Designing a minibinder against PilZ

The target is the pilus assembly protein PilZ from Corallococcus.

Target sequence: MSEQNENQDTRTGEDRRDSPRVPMRLKVRRQGEESYLDRAGDLSLGGVGWVGEALEAGQVVEVRFALPSPLDEVQVQGEVLPPKPGMTGPVVRVRFLDLPVEVELGIARHLEAQVKDEPRSAS

Starting binder: GLLDIFEFLAKNGNKEAYRRFLRKVRREIREGGYSANERAIYRYLLRRFRRFFGFDDEAFEEEEED

This is the structural model for those sequences.
Amino acid sequence: MSEQNENQDTRTGEDRRDSPRVPMRLKVRRQGEESYLDRAGDLSLGGVGWVGEALEAGQVVEVRFALPSPLDEVQVQGEVLPPKPGMTGPVVRVRFLDLPVEVELGIARHLEAQVKDEPRSAS
Amino acid sequence: GLLDIFEFLAKNGNKEAYRRFLRKVRREIREGGYSANERAIYRYLLRRFRRFFGFDDEAFEEEEED
């Protein structure tokens, strides 16, 4: 049985297949700045992304986005990731830092609701 | 559903409660009729909870040697 068992570690972060992504409006700012910028981006369990001017990898940012009640708008910190090879255009990708478990579950519930379009085999 | 189980474990669970449910949760993810996207969500959470409770050693996977 060779293998296939667990995904051994080919699940590195560059693939991002670990979590689906859904559209999400984001408010973002670098740590230490006062104002947030609105961006149309995406959300997954591991982080967020949006199109915008590049930020330096390792830069800490603060991100706000809305989740369904009762959490409503949450604010979390993230770290800018290095650009991926092959990206077409200025995409900023951010992984979450220290995400509280209740926010993580809120994200998961939001993602579940958005992806529950699988008809037959799911239900 | 499964997210309710994850929430219960986050609020009330510990290493022993998680261990007791680990195989059942894995089986439910595999066999519960979920879509690929739903399973990706649940597998992500399962890995996070495994690390949170200190089971990121893979256990050694041979815990069952099947």
């Amino acid at each position: 049985m060779s293998e296939q068992n667990e995904n051994q570690d080919t699940r590195t972060g560059e693939d991002r297949r670990d979590s689906p992504r859904v559209p999400m409006r984001l408010k973002v700012r670098r740590q230490g700045e006062e104002s947030y910028l609105d961006r149309a981006g995406d959300l997954s369990l591991g982080g967020v992304g949006w199109v915008g001017e590049a930020l330096e990898a390792g830069q800490v940012v603060e991100v706000r986005f809305a989740l369904p009640s009762p959490l409503d708008e949450v604010q979390v910190q993230g770290e800018v990731l290095p650009p991926k090879p092959g990206m077409t255009g200025p995409v900023v990708r951010v992984r979450f830092l220290d995400l509280p478990v209740e926010v993580e579950l809120g994200i998961a519930r939001h993602l579940e609701a958005q992806v529950k379009d699988e008809p037959r085999s799911a239900s | 559903g499964l997210l309710d189980i994850f929430e219960f474990l986050a609020k009330n669970g510990n290493k022993e409660a998680y261990r007791r449910f680990l195989r059942k949760v894995r089986r439910e993810i595999r066999e519960g009729g979920y879509s690929a996207n739903e399973r990706a969500i649940y597998r992500y959470l399962l890995r996070r909870f495994r690390r949170f409770f200190g089971f990121d050693d893979e256990a050694f996977e041979e815990e069952e040697e099947d």

Nothing here was measured: all structures and effects on binding are computed predictions.

1. What does p.Tyr44His/p.Phe49Val do? In the binder's third helix, Tyr44 rests against target Leu45, and Phe49 against target Val101. Result: The calculation disfavors it, so the starting design remains the running best. His44 keeps its contact and adds a hydrogen bond to target Glu104, but Val49 loses Val101, probably because it is too short to reach.

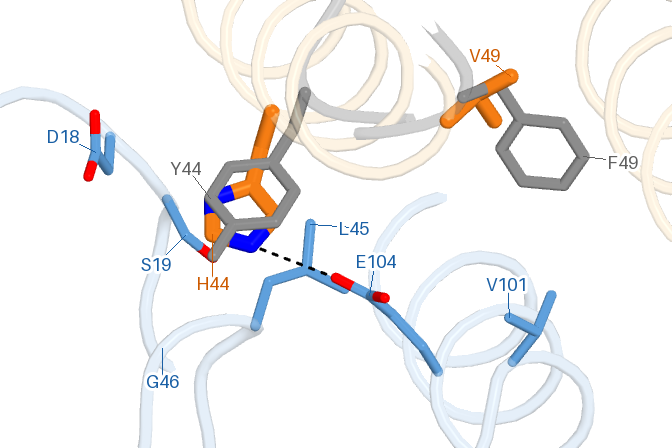
The p.Tyr44His/p.Phe49Val sites near target Leu45, Val101 and Glu104, with old side chains gray, new ones orange and target residues blue. The close-ups each come from a single predicted structure, whose polar contacts are dashed; the text goes by what most predictions agree on, which may be fewer bonds.

2. How does p.Ile41Val/p.Tyr42Asp fare? On the same helix, Ile41 nestles among target Pro20, Leu45, Ala108, Leu111 and Glu112, while Tyr42 hydrogen-bonds to Glu112. Result: It is predicted to be severely damaging. No reliable binding arrangement emerges. Valine may underfill the largely hydrophobic pocket, and aspartate may repel Glu112.

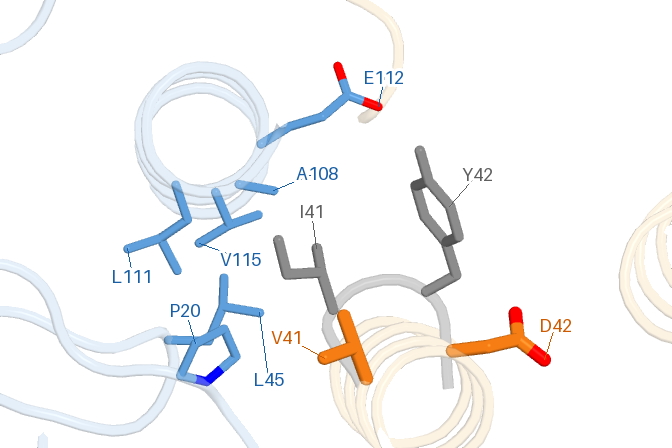
Variant p.Ile41Val/p.Tyr42Asp overlaid on the earlier pose, near target Pro20, Leu111 and Glu112.

3. What about p.Phe6Tyr/p.Glu7Leu in the first helix? Phe6 grazes target Leu105, while Glu7 lies against it and forms a salt bridge with target Arg109. Result: This variant is predicted to bind far worse. Leu7 retains Leu105 but cannot pair with Arg109, and binder Arg48 loses its hydrogen bond to the target's Leu99 backbone. A new bridge from binder Lys11 to target Glu102 apparently cannot compensate.

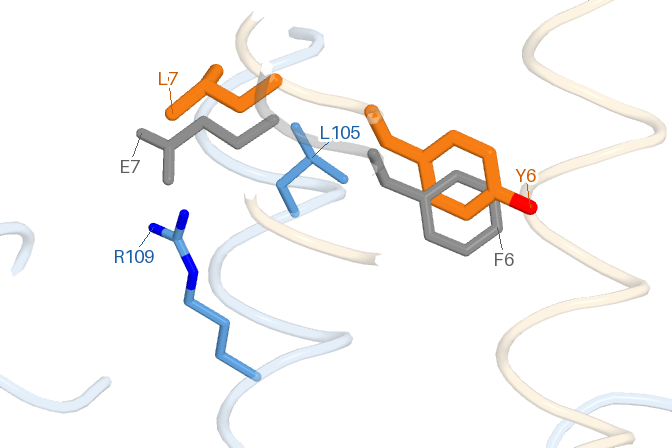
The p.Phe6Tyr/p.Glu7Leu sites beside target Leu105 and Arg109.

4. What follows from p.Gly32Phe/p.Asn37Val? Gly32, in the second helix, has no lasting target contact; Asn37, in the third, touches target Pro20 and Val115. Result: The pair is computed to be unfavorable. Val37 keeps both partners and Phe32 finds none. Binder Tyr42 loses its packing against target Glu112, and binder Glu38 now lies near that acid, possibly causing repulsion.

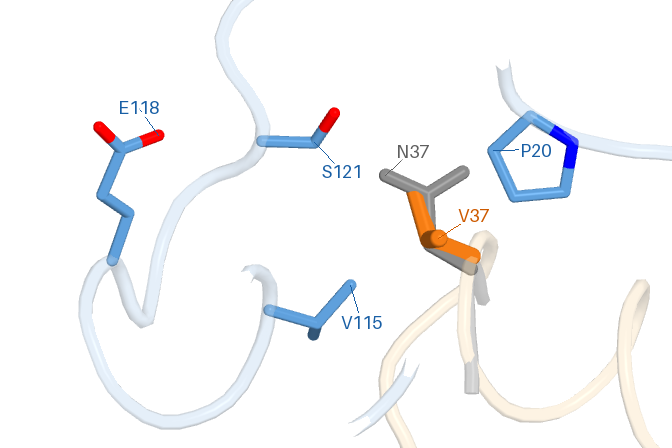
Replacement p.Asn37Val near target Pro20, Val115 and Glu118.

5. How does p.Phe6Tyr/p.Glu7Asp/p.Ala40Ile compare? Phe6 and Glu7 sit by target Leu105, with Glu7 bridging to Arg109; third-helix Ala40 skims target Arg17, Asp18 and Pro20. Result: It is predicted to bind worse. Asp7 preserves the bridge and Ile40 meets Pro20, but binder Arg48 again loses its bond to target Leu99. Both Tyr6 variants share that loss, though neither isolates the cause.

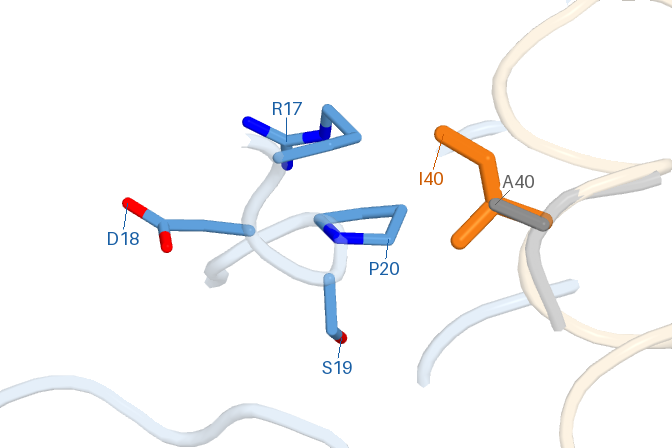
Replacement p.Ala40Ile beside target Arg17, Asp18 and Pro20.

6. What happens with p.Leu3Glu/p.Ala40Trp? First-helix Leu3 lies against target Ala108, Arg109 and Glu112, and Ala40 brushes the region around target Asp18. Result: The calculation strongly disfavors it. The binder cannot be placed with confidence. Glutamate may be unwelcome beside Glu112, or tryptophan may crowd the interface.

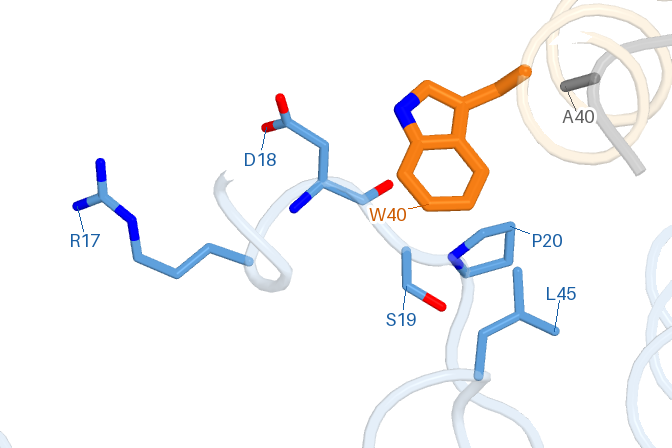
Replacement p.Ala40Trp near target Asp18, Pro20 and Leu45.

7. Where does p.Tyr34Phe/p.Leu45Pro lead? Loop residue Tyr34 has no regular partner on the target; the binder's Leu45, in the third helix, touches target Glu104. Result: It is predicted to be highly deleterious. The pose becomes uncertain, plausibly because proline, lacking a backbone hydrogen-bond donor, disrupts this helix.

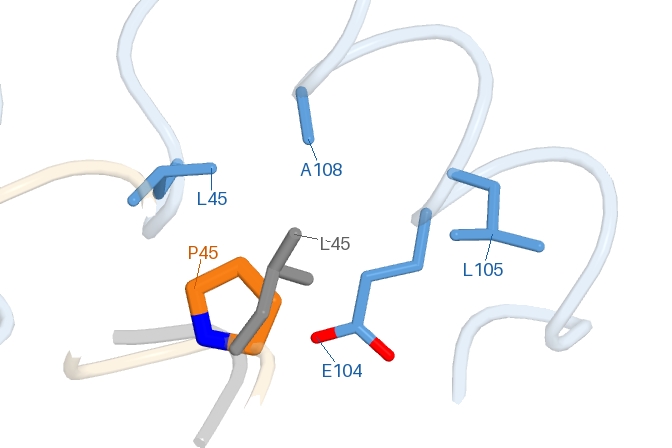
Binder replacement p.Leu45Pro near target Glu104, Leu105 and Ala108.

8. And p.Tyr34Arg/p.Ser35Ile? Neither original loop residue holds a contact with the target. Result: This is computed to be very unfavorable. No dependable pose is found, which the contacts do not explain. The loop may help position the third helix.

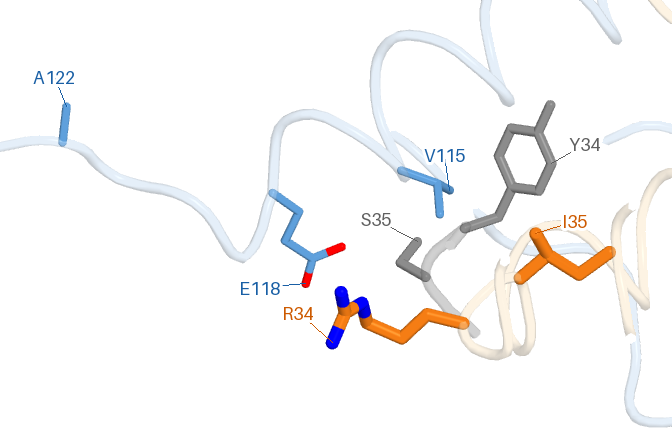
The p.Tyr34Arg/p.Ser35Ile sites with target Val115, Glu118 and Ala122.

9. What is the effect of p.Leu3Arg/p.Ile41Ala? Both original side chains touch target Ala108 and Glu112, with Ile41 also reaching Pro20, Leu45 and Leu111. Result: The variant is predicted to bind much worse. Its placement is unresolved, likely because an added charge and a shortened side chain undermine hydrophobic packing.

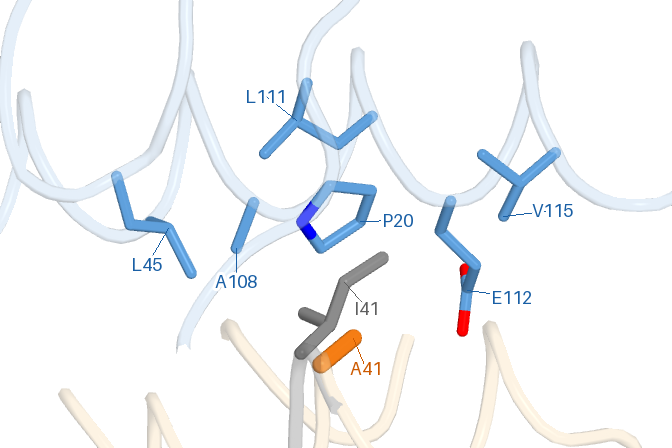
Replacement p.Ile41Ala overlaid on the earlier pose, among target Pro20, Leu45, Ala108 and Leu111.

10. What comes of p.Ala36Arg/p.Asn37Lys? Early in the third helix, Ala36 lacks a steady partner, while Asn37 meets target Pro20 and Val115. Result: The calculation favors it, and it becomes the running best. The pose shifts: Lys37 keeps both contacts and bridges to target Glu118, Arg36 grazes target Asp18, and binder Phe52 reaches target Val101. Unlike the earlier valine, lysine offers a complementary charge as well as packing, which may contribute.

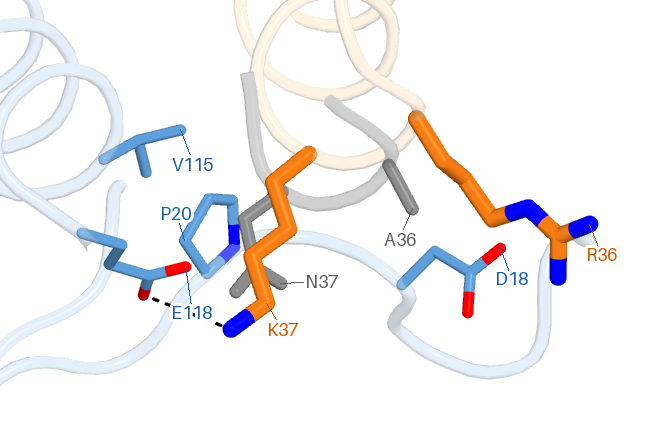
The p.Ala36Arg/p.Asn37Lys sites with target Asp18, Pro20, Val115 and Glu118.

11. How does p.Tyr44His/p.Glu65Asn perform? Tyr44 still touches target Leu45; fourth-helix Glu65 makes no sustained contact. Result: Predicted to be beneficial, both replacements join the running best. His44 retains Leu45 and hydrogen-bonds to target Glu104. The pose moves again, bringing binder Arg36 against target Asp18 and binder Arg43 into a salt bridge with target Asp15. Histidine's smaller polar ring seems to suit this site, suggesting that losing Phe49 hurt the first variant, although the backgrounds differ.

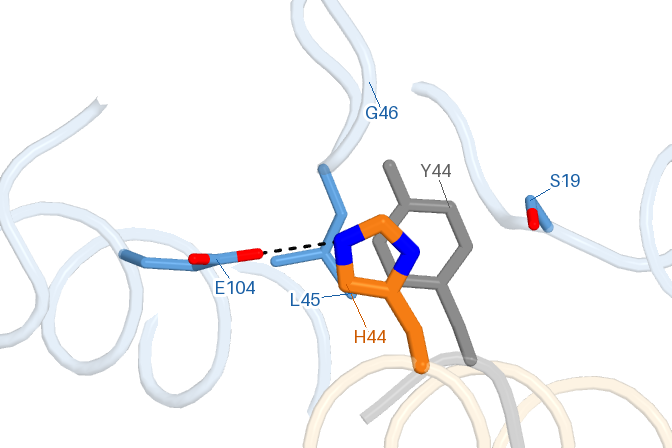
Replacement p.Tyr44His near target Leu45 and Glu104.

12. What does p.Ala10Leu/p.Leu45Met/p.Glu62Ala bring? First-helix Ala10 skims target Val101 and Leu105, binder Leu45 now rests on target Leu105 and Ala108, and fourth-helix Glu62 has no steady partner. Result: The trio is predicted to be advantageous and is carried forward. Leu10 reaches target Glu102, while Met45 spans target Glu104, Leu105 and Ala108. Binder Leu3 and Glu7 gain contact with Leu105 as Phe49 loses it. The longer side chains may fit this target helix more closely.

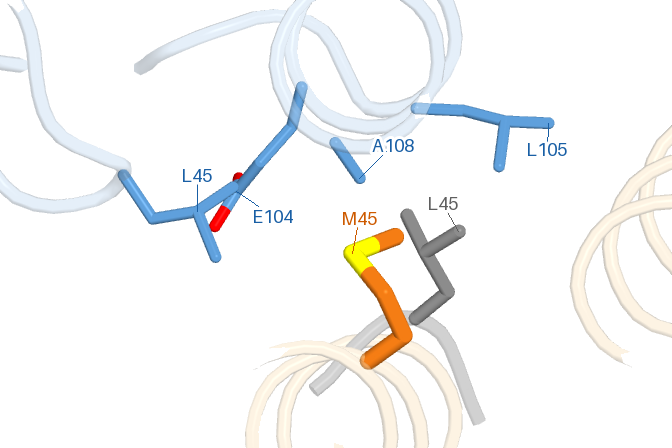
Binder replacement p.Leu45Met beside target Glu104, Leu105 and Ala108.

13. What about p.Glu38Asp/p.Ala40Arg? In the third helix, Glu38 now touches target Val115 and Lys116, and Ala40 touches target Asp15 and Asp18. Result: It is strongly disfavored by the calculation. Asp38 only brushes target Glu112 and Val115, Arg40 keeps just Asp18, and the shifted binder loses its Lys37 bridge to target Glu118. Aspartate may be too short, or arginine too bulky despite its acidic neighbors.

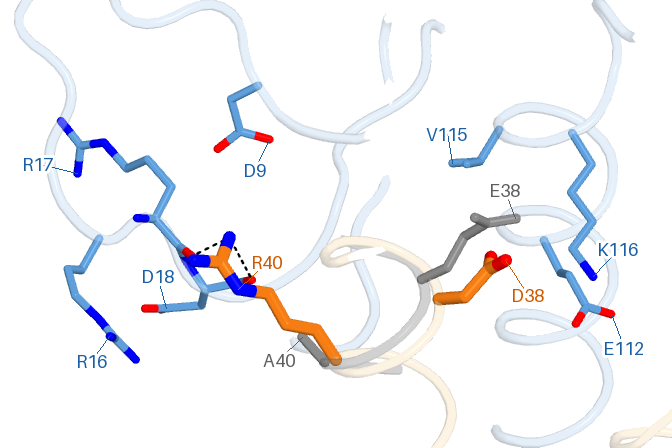
The p.Glu38Asp/p.Ala40Arg sites near target Asp18, Val115 and Lys116, with the old binder overlaid on the new pose.

14. How does p.Arg39Lys/p.Arg43Lys turn out? On the same helix, Arg39 has no lasting contact; Arg43 pairs with target Asp15 but lies near the target's positive Arg11. Result: The change is predicted to be roughly neutral, and the running best stands. Lys43 scarcely reaches Asp15, so that bridge may contribute little overall.

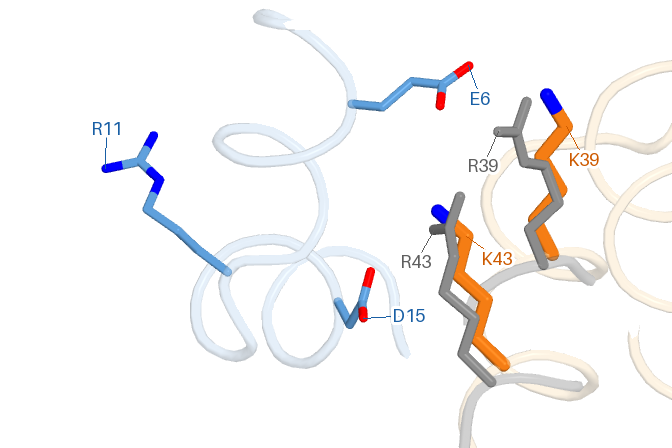
The p.Arg39Lys/p.Arg43Lys sites with target Glu6, Arg11 and Asp15.

15. What happens with p.Leu3Tyr/p.Phe6Asp? Leu3 contacts target Leu105, Ala108, Arg109 and Glu112, while Phe6 lightly touches Leu105. Result: The pair is predicted to be very damaging. Tyr3 retains only Leu105, Asp6 has no stable contact, and binder Asp4 and Glu7 both lose their bridges to Arg109. Either replacement could be unseating the first helix.

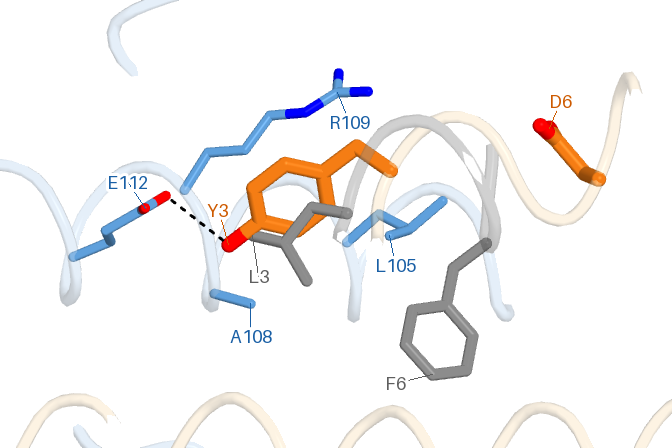
The p.Leu3Tyr/p.Phe6Asp sites beside target Leu105, Ala108, Arg109 and Glu112.

16. How does p.Tyr34Trp/p.Phe52Met fare? Loop residue Tyr34 still lacks a target partner, and third-helix Phe52 leans on target Val101. Result: It is computed to be unfavorable. Met52 keeps Val101, Trp34 gains nothing, and binder Ala40 loses target Asp15. These small contact changes offer no clear explanation.

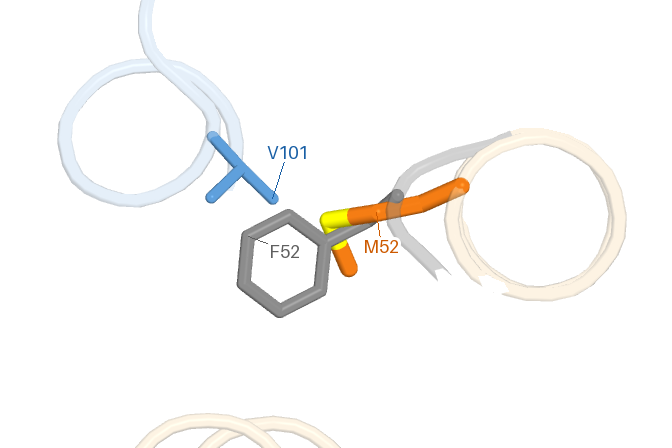
Replacement p.Phe52Met next to target Val101.

The overall best is variant 12, predicted to bind far better than the start, with a confidently modelled interface. It carries p.Ala10Leu/p.Ala36Arg/p.Asn37Lys/p.Tyr44His/p.Leu45Met/p.Glu62Ala/p.Glu65Asn.

Final binder: GLLDIFEFLLKNGNKEAYRRFLRKVRREIREGGYSRKERAIYRHMLRRFRRFFGFDDEAFEAEEND

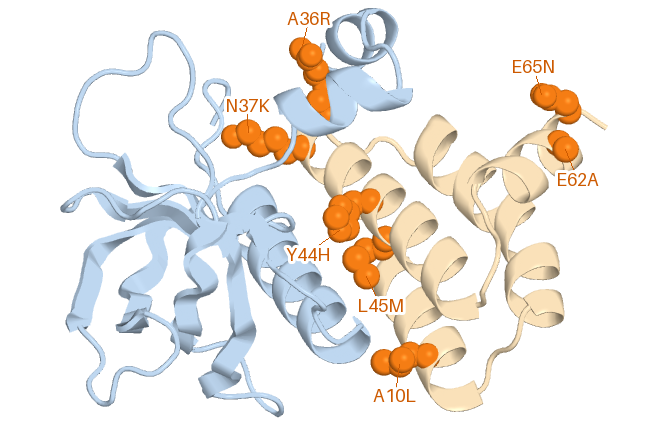
The final complex, with the target pale blue, the binder pale orange and side chains that differ from the start as orange spheres.

The predictions favor a hydrophobic center: binder Leu3 and Met45 against target Leu105 and Ala108, Ile41 in the pocket by target Pro20 and Leu111, and the rings of Phe49 and Phe52 over target Val101. Binder Leu10 extends the packing to target Glu102.

Around that center, they favor complementary polar groups. The binder's acidic Asp4 and Glu7 pair with target Arg109. Its basic Arg36, Lys37, Arg47 and Arg48 meet target Asp18, Glu118, Asp15 and Glu104, respectively, while its His44 and Tyr42 hydrogen-bond to target Glu104 and Glu112.

Because replacements always come in groups, lessons about single binder positions remain inferences. Still, the predictions argue against shrinking Ile41 or Phe49, putting charge or bulk at position 3, enlarging Ala40, placing acids beside target Glu112, or introducing proline into the third helix. Every variant altering binder Phe6 or Tyr34 is also disfavored, so a residue with little target contact is not necessarily free to change.